# Nanobody variants against a methyltransferase DNA-binding domain protein

The surface covered by this nanobody had two parts: a helical patch rich in charged and polar side chains, and an adjoining stretch of strand and loops with several hydrophobic ones. It belonged to a methylated-DNA-[protein]-cysteine S-methyltransferase DNA binding domain-containing protein from the Patescibacteria group. All structures and binding outcomes here were computed, with no affinity measurements behind them.

Target sequence: MSFFEDVYRVVKEIPQGEIMTYGQVARAIGTRDARRVGQALHANKDRNVPCHRVVFADGSLAPGYAFGGLEEQKKRLVAEGVKFEREKVDLVNSSFVFGESG

Starting nanobody (VHH, 123 residues): EVQLLESGGGEVQPGGSLRLSCAASGFTFRLFLMSWYRQAPGKQREWVSTINVFGSAYYAESVKGRFTISRDNAKNTLYLQMSSLRAEDTAVYYCATEVFRVAGGRDVPQDYWGQGTLVTVKP

Modelled complex:
């Protein structure tokens, strides 16, 4: 299974209304290479992979998000109930994978 | 809170086998890479094996071919099947994961460890 395919499989597991960081996706696969995760999501053409649910560790969105860039990513996340503080995701209340919710 | 609890340790003759288990709670187990480490008396802790979320397994050279790591995501349990055990395998075995916590706008590495289970291979 290629690294890109592994990224897509992890990202498909992120529930609606929740998020992961690029680093958290990388760690799930067994690497620390968050940049390579970003490359995989940038290359993704499968609409069933919810790439909009992956954000930077500071809560920033992806300027290169397919289907409309950072504004479309924000719209999708807001529609899913993800909380924002200004232009950044509130990771304290929204991070799925990392036990912030217990 | 993350909790990891190892079990299955004990005494065994050389050439014998043991199966270690690690029960996990407090996190979404299926999305975490999991590892086994061990620490022999008077030695530093050493990496034994790692399994990623898809079941791909990696091993220290000293245990390759003798140990098998596996996971059961439905039961939130990590396993280590040990065979052809040697005196050098005597150690406390730890279940562990390294995760990134978000702190100060950055991914910060955070390690979680169980309390360990003792494996003794008799001389």
């Amino acid at each position: 299974m290629s690294f890109f395919e592994d990224v897509y499989r992890v990202v498909k597991e992120i529930p609606q209304g929740e998020i992961m960081t690029y680093g958290q996706v990388a760690r799930a696969i067994g690497t620390r290479d968050a940049r390579r995760v970003g490359q995989a999501l940038h290359a993704n053409k499968d609409r069933n992979v919810p790439c909009h649910r992956v954000v930077f560790a500071d809560g920033s969105l992806a300027p290169g998000y397919a289907f409309g860039g950072l504004e479309e990513q924000k719209k999708r996340l807001v529609a899913e109930g993800v909380k924002f503080e200004r232009e950044k995701v509130d990771l304290v209340n929204s991070s799925f994978v990392f036990g912030e919710s217990g | 809170e993350v909790q990891l609890l190892e079990s299955g340790g004990g005494e065994v003759q050389p050439g014998g086998s043991l199966r270690l288990s690690c029960a996990a709670s407090g996190f979404t187990f299926r999305l975490f890479l999991m590892s086994w480490y061990r620490q022999a008396p008077g030695k530093q802790r050493e990496w034994v094996s790692t399994i990623n979320v898809f079941g791909s397994a990696y091993y220290a050279e000293s245990v390759k071919g003798r140990f098998t790591i596996s996971r059961d995501n439905a039961k939130n349990t990590l396993y280590l099947q040990m065979s052809s055990l040697r005196a050098e395998d005597t150690a406390v075995y730890y279940c562990a994961t390294e995760v990134f916590r978000v702190a100060g706008g950055r991914d910060v590495p955070q390690d979680y460890w169980g309390q360990g289970t003792l494996v003794t291979v008799k001389p």

Residues were numbered sequentially along each chain, not by an antibody scheme. At the start, the binder's CDR1 lay against target Glu13, Phe96 and Val97, and CDR2 against Asp6, Arg9, Val10 and Ala28. CDR3 reached from target Arg27 and Arg32 to Asp58, Leu91 and Phe98. Each variant was made from, and compared with, the best design so far.

## Variant 1: F54L/V99P

F54L/V99P was predicted to destabilize the complex greatly. Binder Phe54 in CDR2 had rested on target Asp6, Arg9 and Val10, and Val99 in CDR3 on target Phe98. The variant could not be placed reliably. Leucine may have covered less of the helix, or proline may have distorted CDR3.

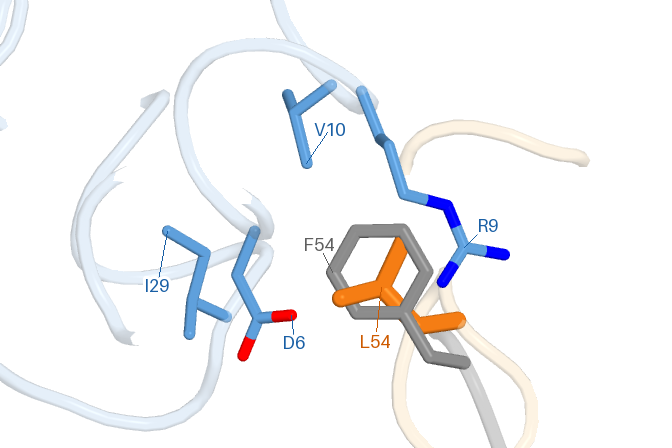
F54L near target Asp6, Arg9, Val10 and Ile29, with the old side chain gray, the new one orange and target residues blue. The close-ups each come from a single predicted structure, whose polar contacts are dashed; the discussion ignores those that don't recur across predictions.

## Variant 2: L31K/N52Y

A large destabilization was predicted for L31K/N52Y. Binder Leu31 in CDR1 had packed against target Glu13 and Phe96, while Asn52 in CDR2 had no steady partner. No dependable pose emerged, but a charge in a partly hydrophobic site and a bulky new ring were both plausible liabilities.

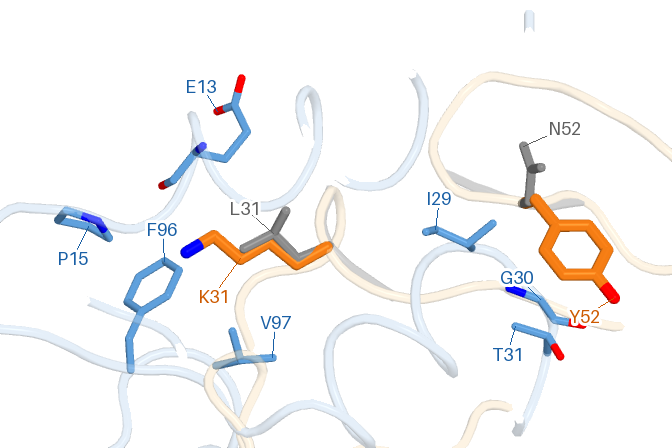
L31K/N52Y laid onto the earlier pose, near target Glu13, Ile29, Gly30 and Phe96.

## Variant 3: N52L

N52L left the predicted stability about the same. Binder Leu52 reached target Ile29 and Gly30, and binder Phe100 gained packing against target Gln24, but binder Arg101 lost target Phe98. These changes may have offset one another, and the mutation was not kept.

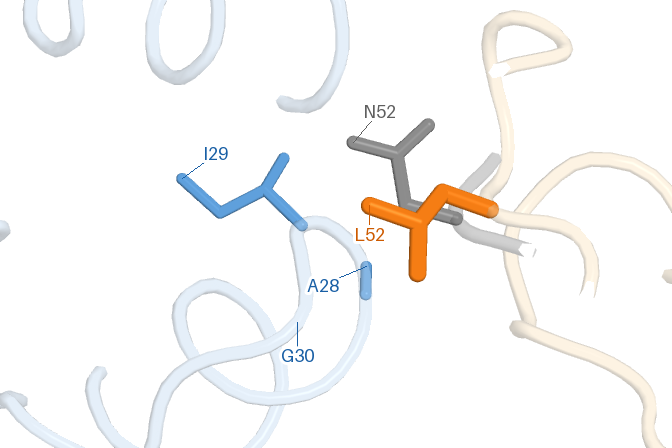
N52L beside target Ala28, Ile29 and Gly30.

## Variant 4: R30N/L31A

R30N/L31A destabilized the modelled complex severely. In CDR1, binder Arg30 had formed a salt bridge with target Glu13, which binder Leu31 also touched. Neutral asparagine cannot form that bridge and alanine offers little packing surface, so either could have mattered, although the new pose was uncertain.

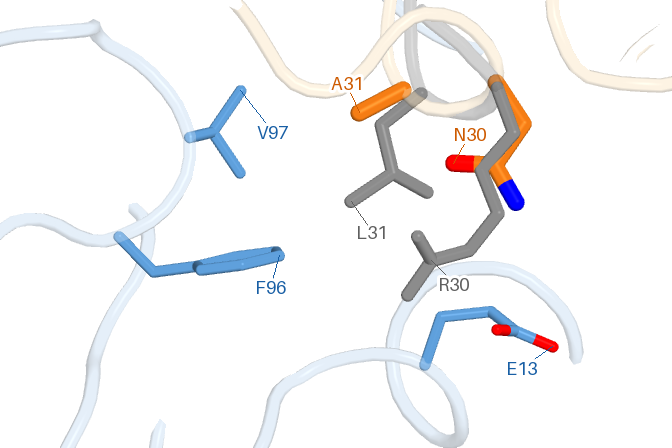
R30N/L31A laid onto the earlier pose, near target Glu13, Phe96 and Val97.

## Variant 5: L33A/F100Y

L33A/F100Y was predicted to destabilize the complex. Binder Leu33 in CDR1 had only grazed target Arg27, Ala28 and Gly30. Binder Phe100 in CDR3 had packed against target Gly23 and Arg32, with a backbone hydrogen bond to Gln24. Without a reliable pose, the cost could not be traced to the shorter side chain or the added hydroxyl.

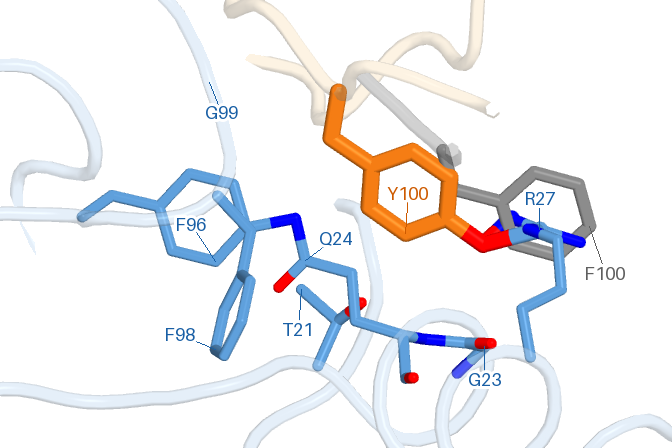
F100Y near target Gly23, Gln24, Arg27 and Phe98.

## Variant 6: L31I/G105R

With L31I/G105R, predicted stability fell sharply. Binder Gly105 in CDR3 had shared a backbone hydrogen bond with target Asp58, and arginine may have disfavored the loop shape required. Isoleucine, which branches nearer the backbone, may also have fitted target Glu13 and Phe96 less well. The new contacts remained unresolved.

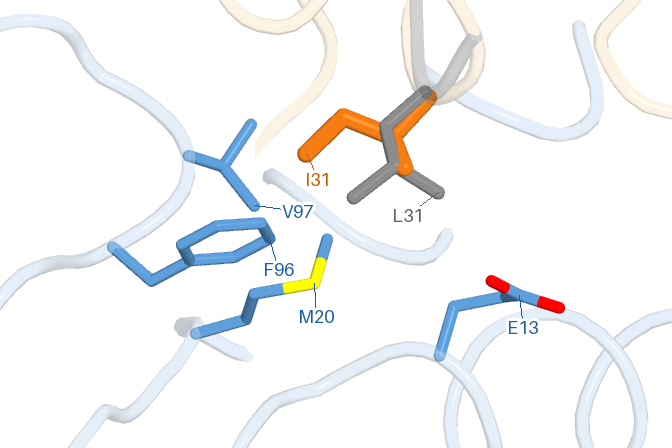
L31I laid onto the earlier pose, near target Glu13, Met20, Phe96 and Val97.

## Variant 7: F100E/R101W

The prediction for F100E/R101W was a destabilized complex. The pair removed the binder's ring beside target Gly23 and Arg32 and replaced the flexible arginine that had lain on target Phe98. Glutamate near arginine and tryptophan near phenylalanine looked chemically reasonable, yet no trustworthy arrangement resulted.

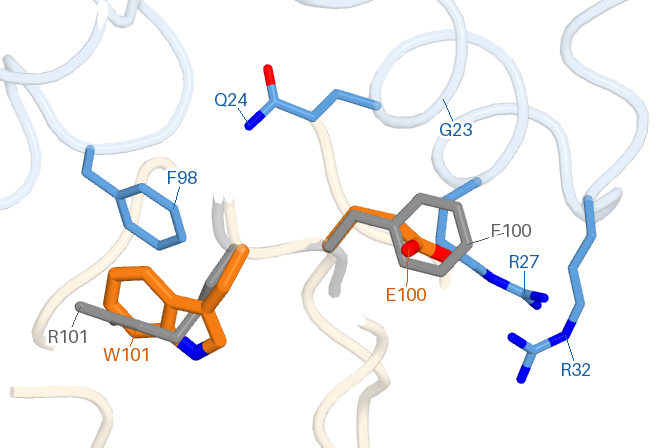
F100E/R101W near target Gln24, Arg27, Arg32 and Phe98.

## Variant 8: T28I/L31W

T28I/L31W was computed to destabilize the complex. Binder Thr28 and Leu31, both in CDR1, had shared target Phe96. Enlarging both may have crowded that spot, though the placement was too uncertain to confirm it.

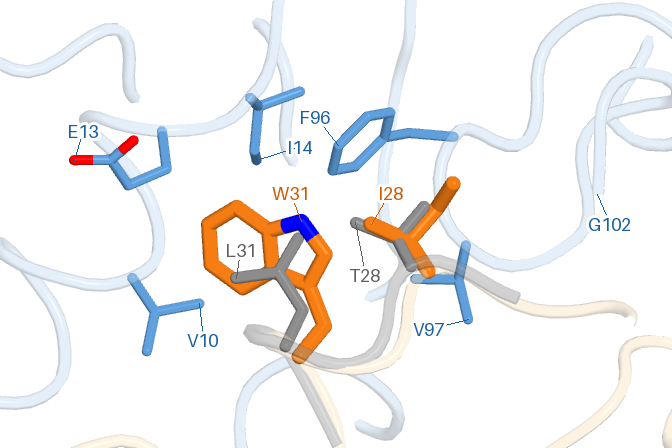
T28I/L31W near target Val10, Glu13, Phe96 and Val97.

## Variant 9: L33Y/F100H

L33Y/F100H lowered the predicted stability. It put a large ring where binder Leu33 had just brushed the target, and a smaller, more polar one where binder Phe100 had met target Gly23 and Arg32. Either might have disturbed packing, but no clear pose showed which.

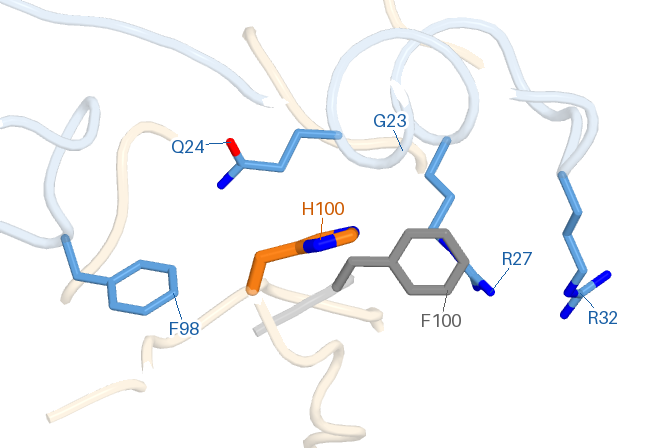
F100H near target Gly23, Gln24, Arg27 and Arg32.

## Variant 10: L33Q/F54Y

Destabilization was predicted for L33Q/F54Y, so the start remained the best design so far. Both mutations added polar groups to the binder, one near target Ala28 and one near target Val10. Shielding such groups from water can be costly, a possible explanation that the poorly defined pose left untested.

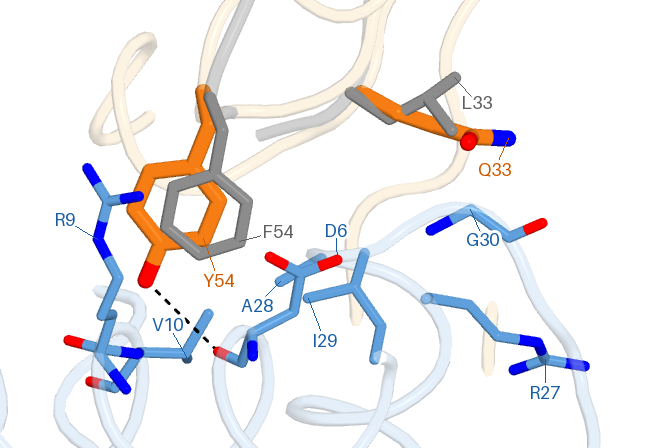
L33Q/F54Y near target Asp6, Arg9, Val10, Arg27 and Ala28.

## Variant 11: D107I

D107I was predicted to stabilize the complex greatly and was carried forward. Binder Asp107 in CDR3 had hydrogen-bonded to target Thr21. Ile107 instead packed against target Thr21, Leu91 and Phe98, and its backbone bonded to that of target Ala57. This largely nonpolar site apparently suited a hydrocarbon side chain better than a carboxylate.

Contacts shifted elsewhere too. Binder Asn52, Phe100 and Arg106 gained packing with target Ile29, Gln24 and Asp58, respectively. Binder Thr28 and Leu31 lost target Phe96, and binder Phe100 lost target Gly23.

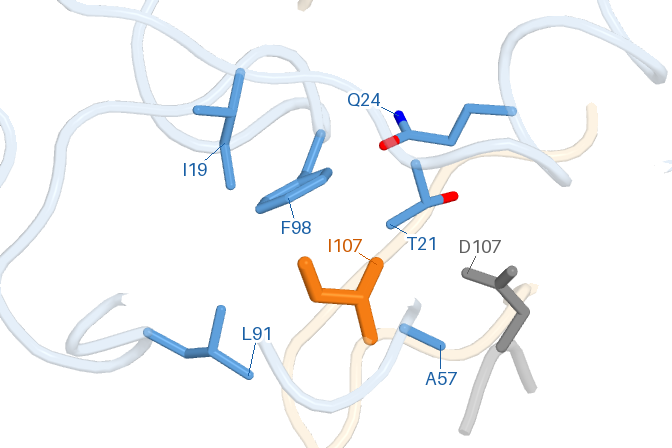
D107I, with the old binder laid onto the new pose, near target Thr21, Ala57, Leu91 and Phe98.

## Variant 12: L33S/F100W

L33S/F100W strongly destabilized the predicted complex. Binder Ser33 replaced leucine's glancing contacts with a hydrogen bond to the backbone of target Arg27. Binder Phe100 had by then lain against target Gln24 and Phe98, whereas Trp100 met Gly23, Gln24 and Arg27. Losing the aromatic partner or the leucine's bulk may have outweighed the new contacts.

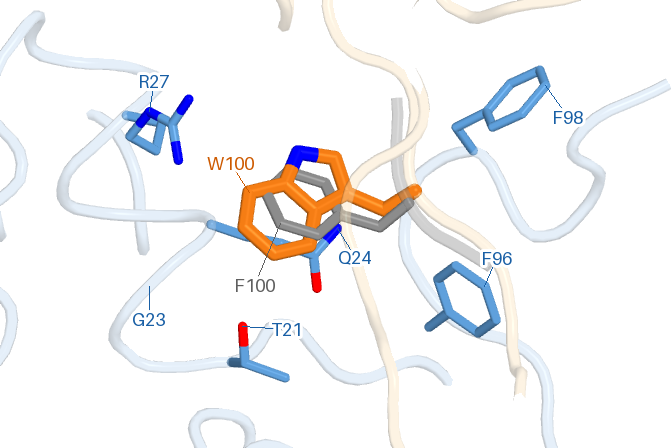
F100W near target Gly23, Gln24, Arg27 and Phe98.

## Variant 13: S56R/F100Y

S56R/F100Y was predicted to stabilize the complex, and both mutations joined D107I in the best design so far. Binder Ser56 in CDR2 had lacked a steady contact, while Arg56 formed a salt bridge with target Asp6. Binder Tyr100 kept the packing against target Gln24 and Phe98. The bridge was a plausible contributor, but neither mutation was tested alone.

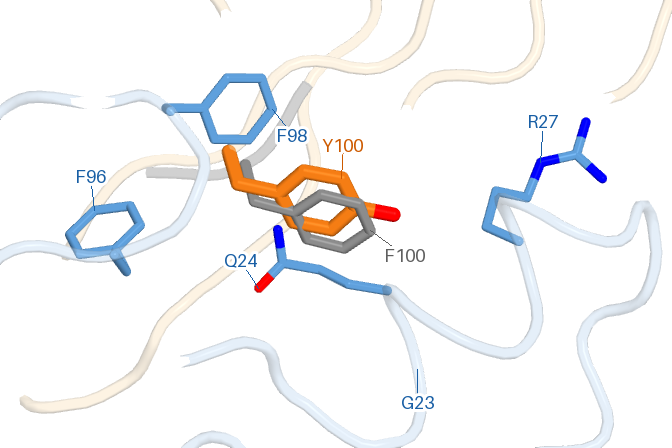
F100Y beside target Gln24, Arg27, Phe96 and Phe98.

## Variant 14: N52H/F54I

N52H/F54I gave a less stable complex in the prediction. Binder His52 touched target Ile29 and Gly30 but lacked the hydrogen bond that Asn52 had by then made to the Ile29 backbone. Binder Ile54 kept target Asp6 and Arg9 but traded Val10 for Ile29. Farther away, binder Glu98 lost its packing with target Arg27 and its salt bridge with Arg32, and binder Tyr100 lost target Phe98. This suggested that CDR2 helped to seat CDR3.

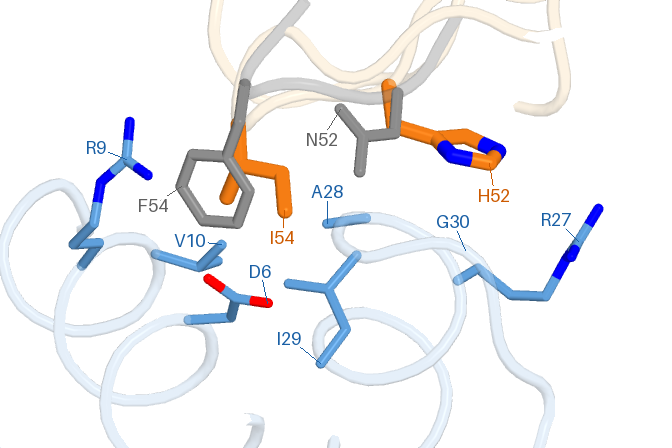
N52H/F54I near target Asp6, Arg9, Val10, Ile29 and Gly30.

## Variant 15: Y100Q

Y100Q was predicted to destabilize the complex. Binder Gln100 still touched target Gln24 but no longer Phe98. As a single mutation, it supported the inference that a ring reaching both residues suited this position.

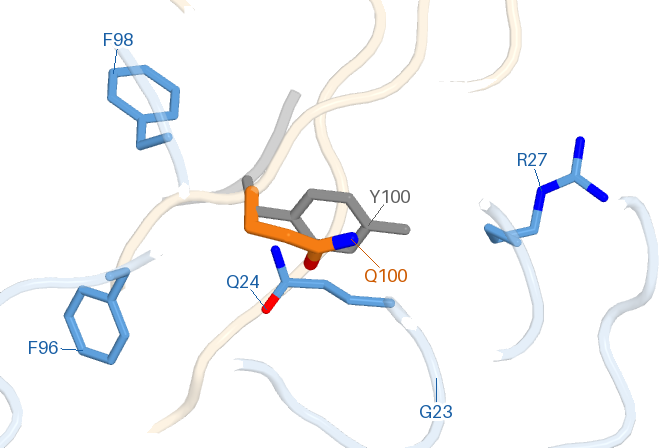
Y100Q near target Gln24, Arg27 and Phe98.

## Variant 16: V53E

For V53E, the computed destabilization was large. Binder Val53 in CDR2 had packed against target Ala28, with a hydrogen bond between their backbones. The variant had no convincing pose, perhaps because this close, nonpolar contact could not accommodate a longer, charged side chain.

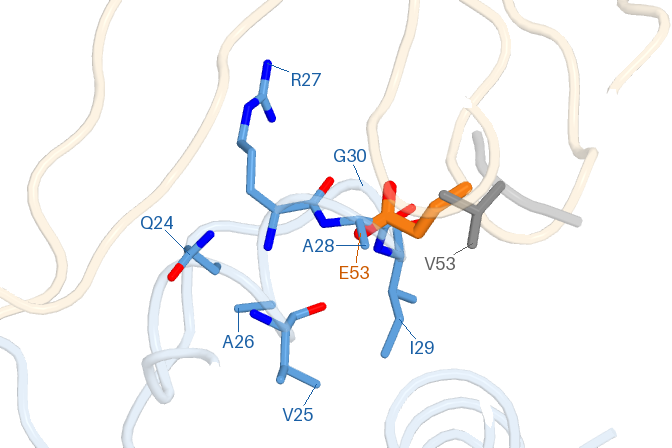
V53E laid onto the earlier pose, near target Arg27, Ala28 and Ile29.

## Variant 17: V102I

V102I was predicted neither to stabilize nor to destabilize the complex appreciably, and was not kept. Binder Val102 in CDR3 had touched target Leu91 and Phe96, while Ile102 touched only Leu91. The site seemed to tolerate either branched hydrophobic residue.

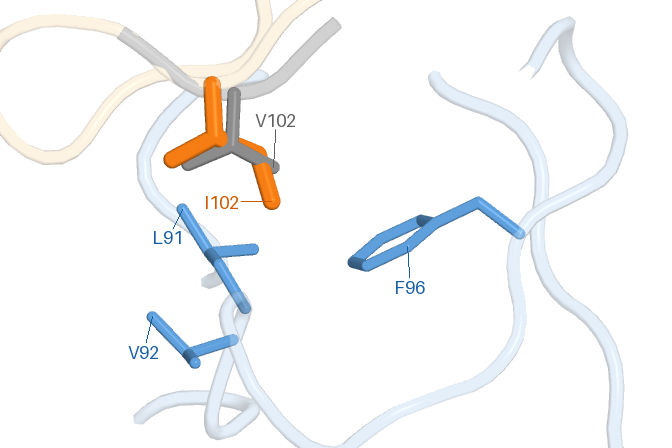
V102I beside target Leu91, Val92 and Phe96.

## The design with S56R/F100Y/D107I

The best design overall was variant 13, carrying S56R/F100Y/D107I. Its complex was predicted to be far more stable than the starting one, and its interface was modelled with confidence.

Final sequence: EVQLLESGGGEVQPGGSLRLSCAASGFTFRLFLMSWYRQAPGKQREWVSTINVFGRAYYAESVKGRFTISRDNAKNTLYLQMSSLRAEDTAVYYCATEVYRVAGGRIVPQDYWGQGTLVTVKP

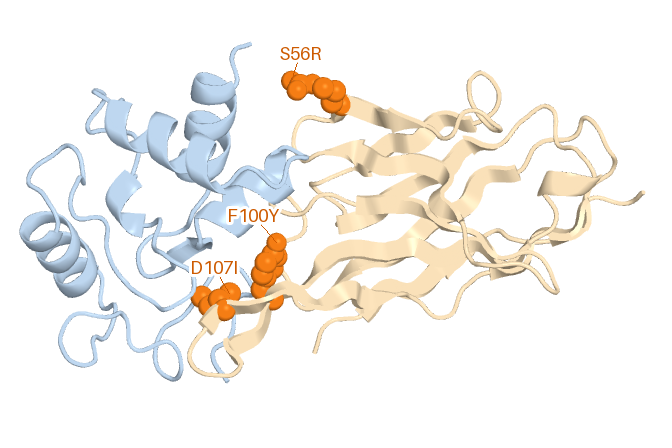
The whole final complex, with the target pale blue, the binder pale orange and the S56R/F100Y/D107I side chains as orange spheres.

## What the predictions favored

In CDR3, the predictions favored hydrophobic side chains against target Leu91, Phe96 and Phe98. The clearest case was isoleucine over aspartate at binder position 107, which in the final design met target Thr21, Leu91 and Phe96. Position 102 accepted valine or isoleucine, and position 100 did best with tyrosine or phenylalanine spanning target Gln24 and Phe98.

Around the helices, the favored design matched charges: binder Arg30 with target Glu13, binder Arg56 with target Asp6, and binder Glu98 with target Arg27 and Arg32. It also retained binder Asn52 bonded to the target backbone, Val53 on target Ala28, and Phe54 across target Asp6, Arg9 and Val10.

The single mutations to avoid were V53E and Y100Q. Every variant that altered binder Leu31, Leu33 or Phe54 was also predicted to destabilize the complex. Each carried a second mutation, so the predictions favored keeping those three hydrophobic residues without showing any one of them to be essential.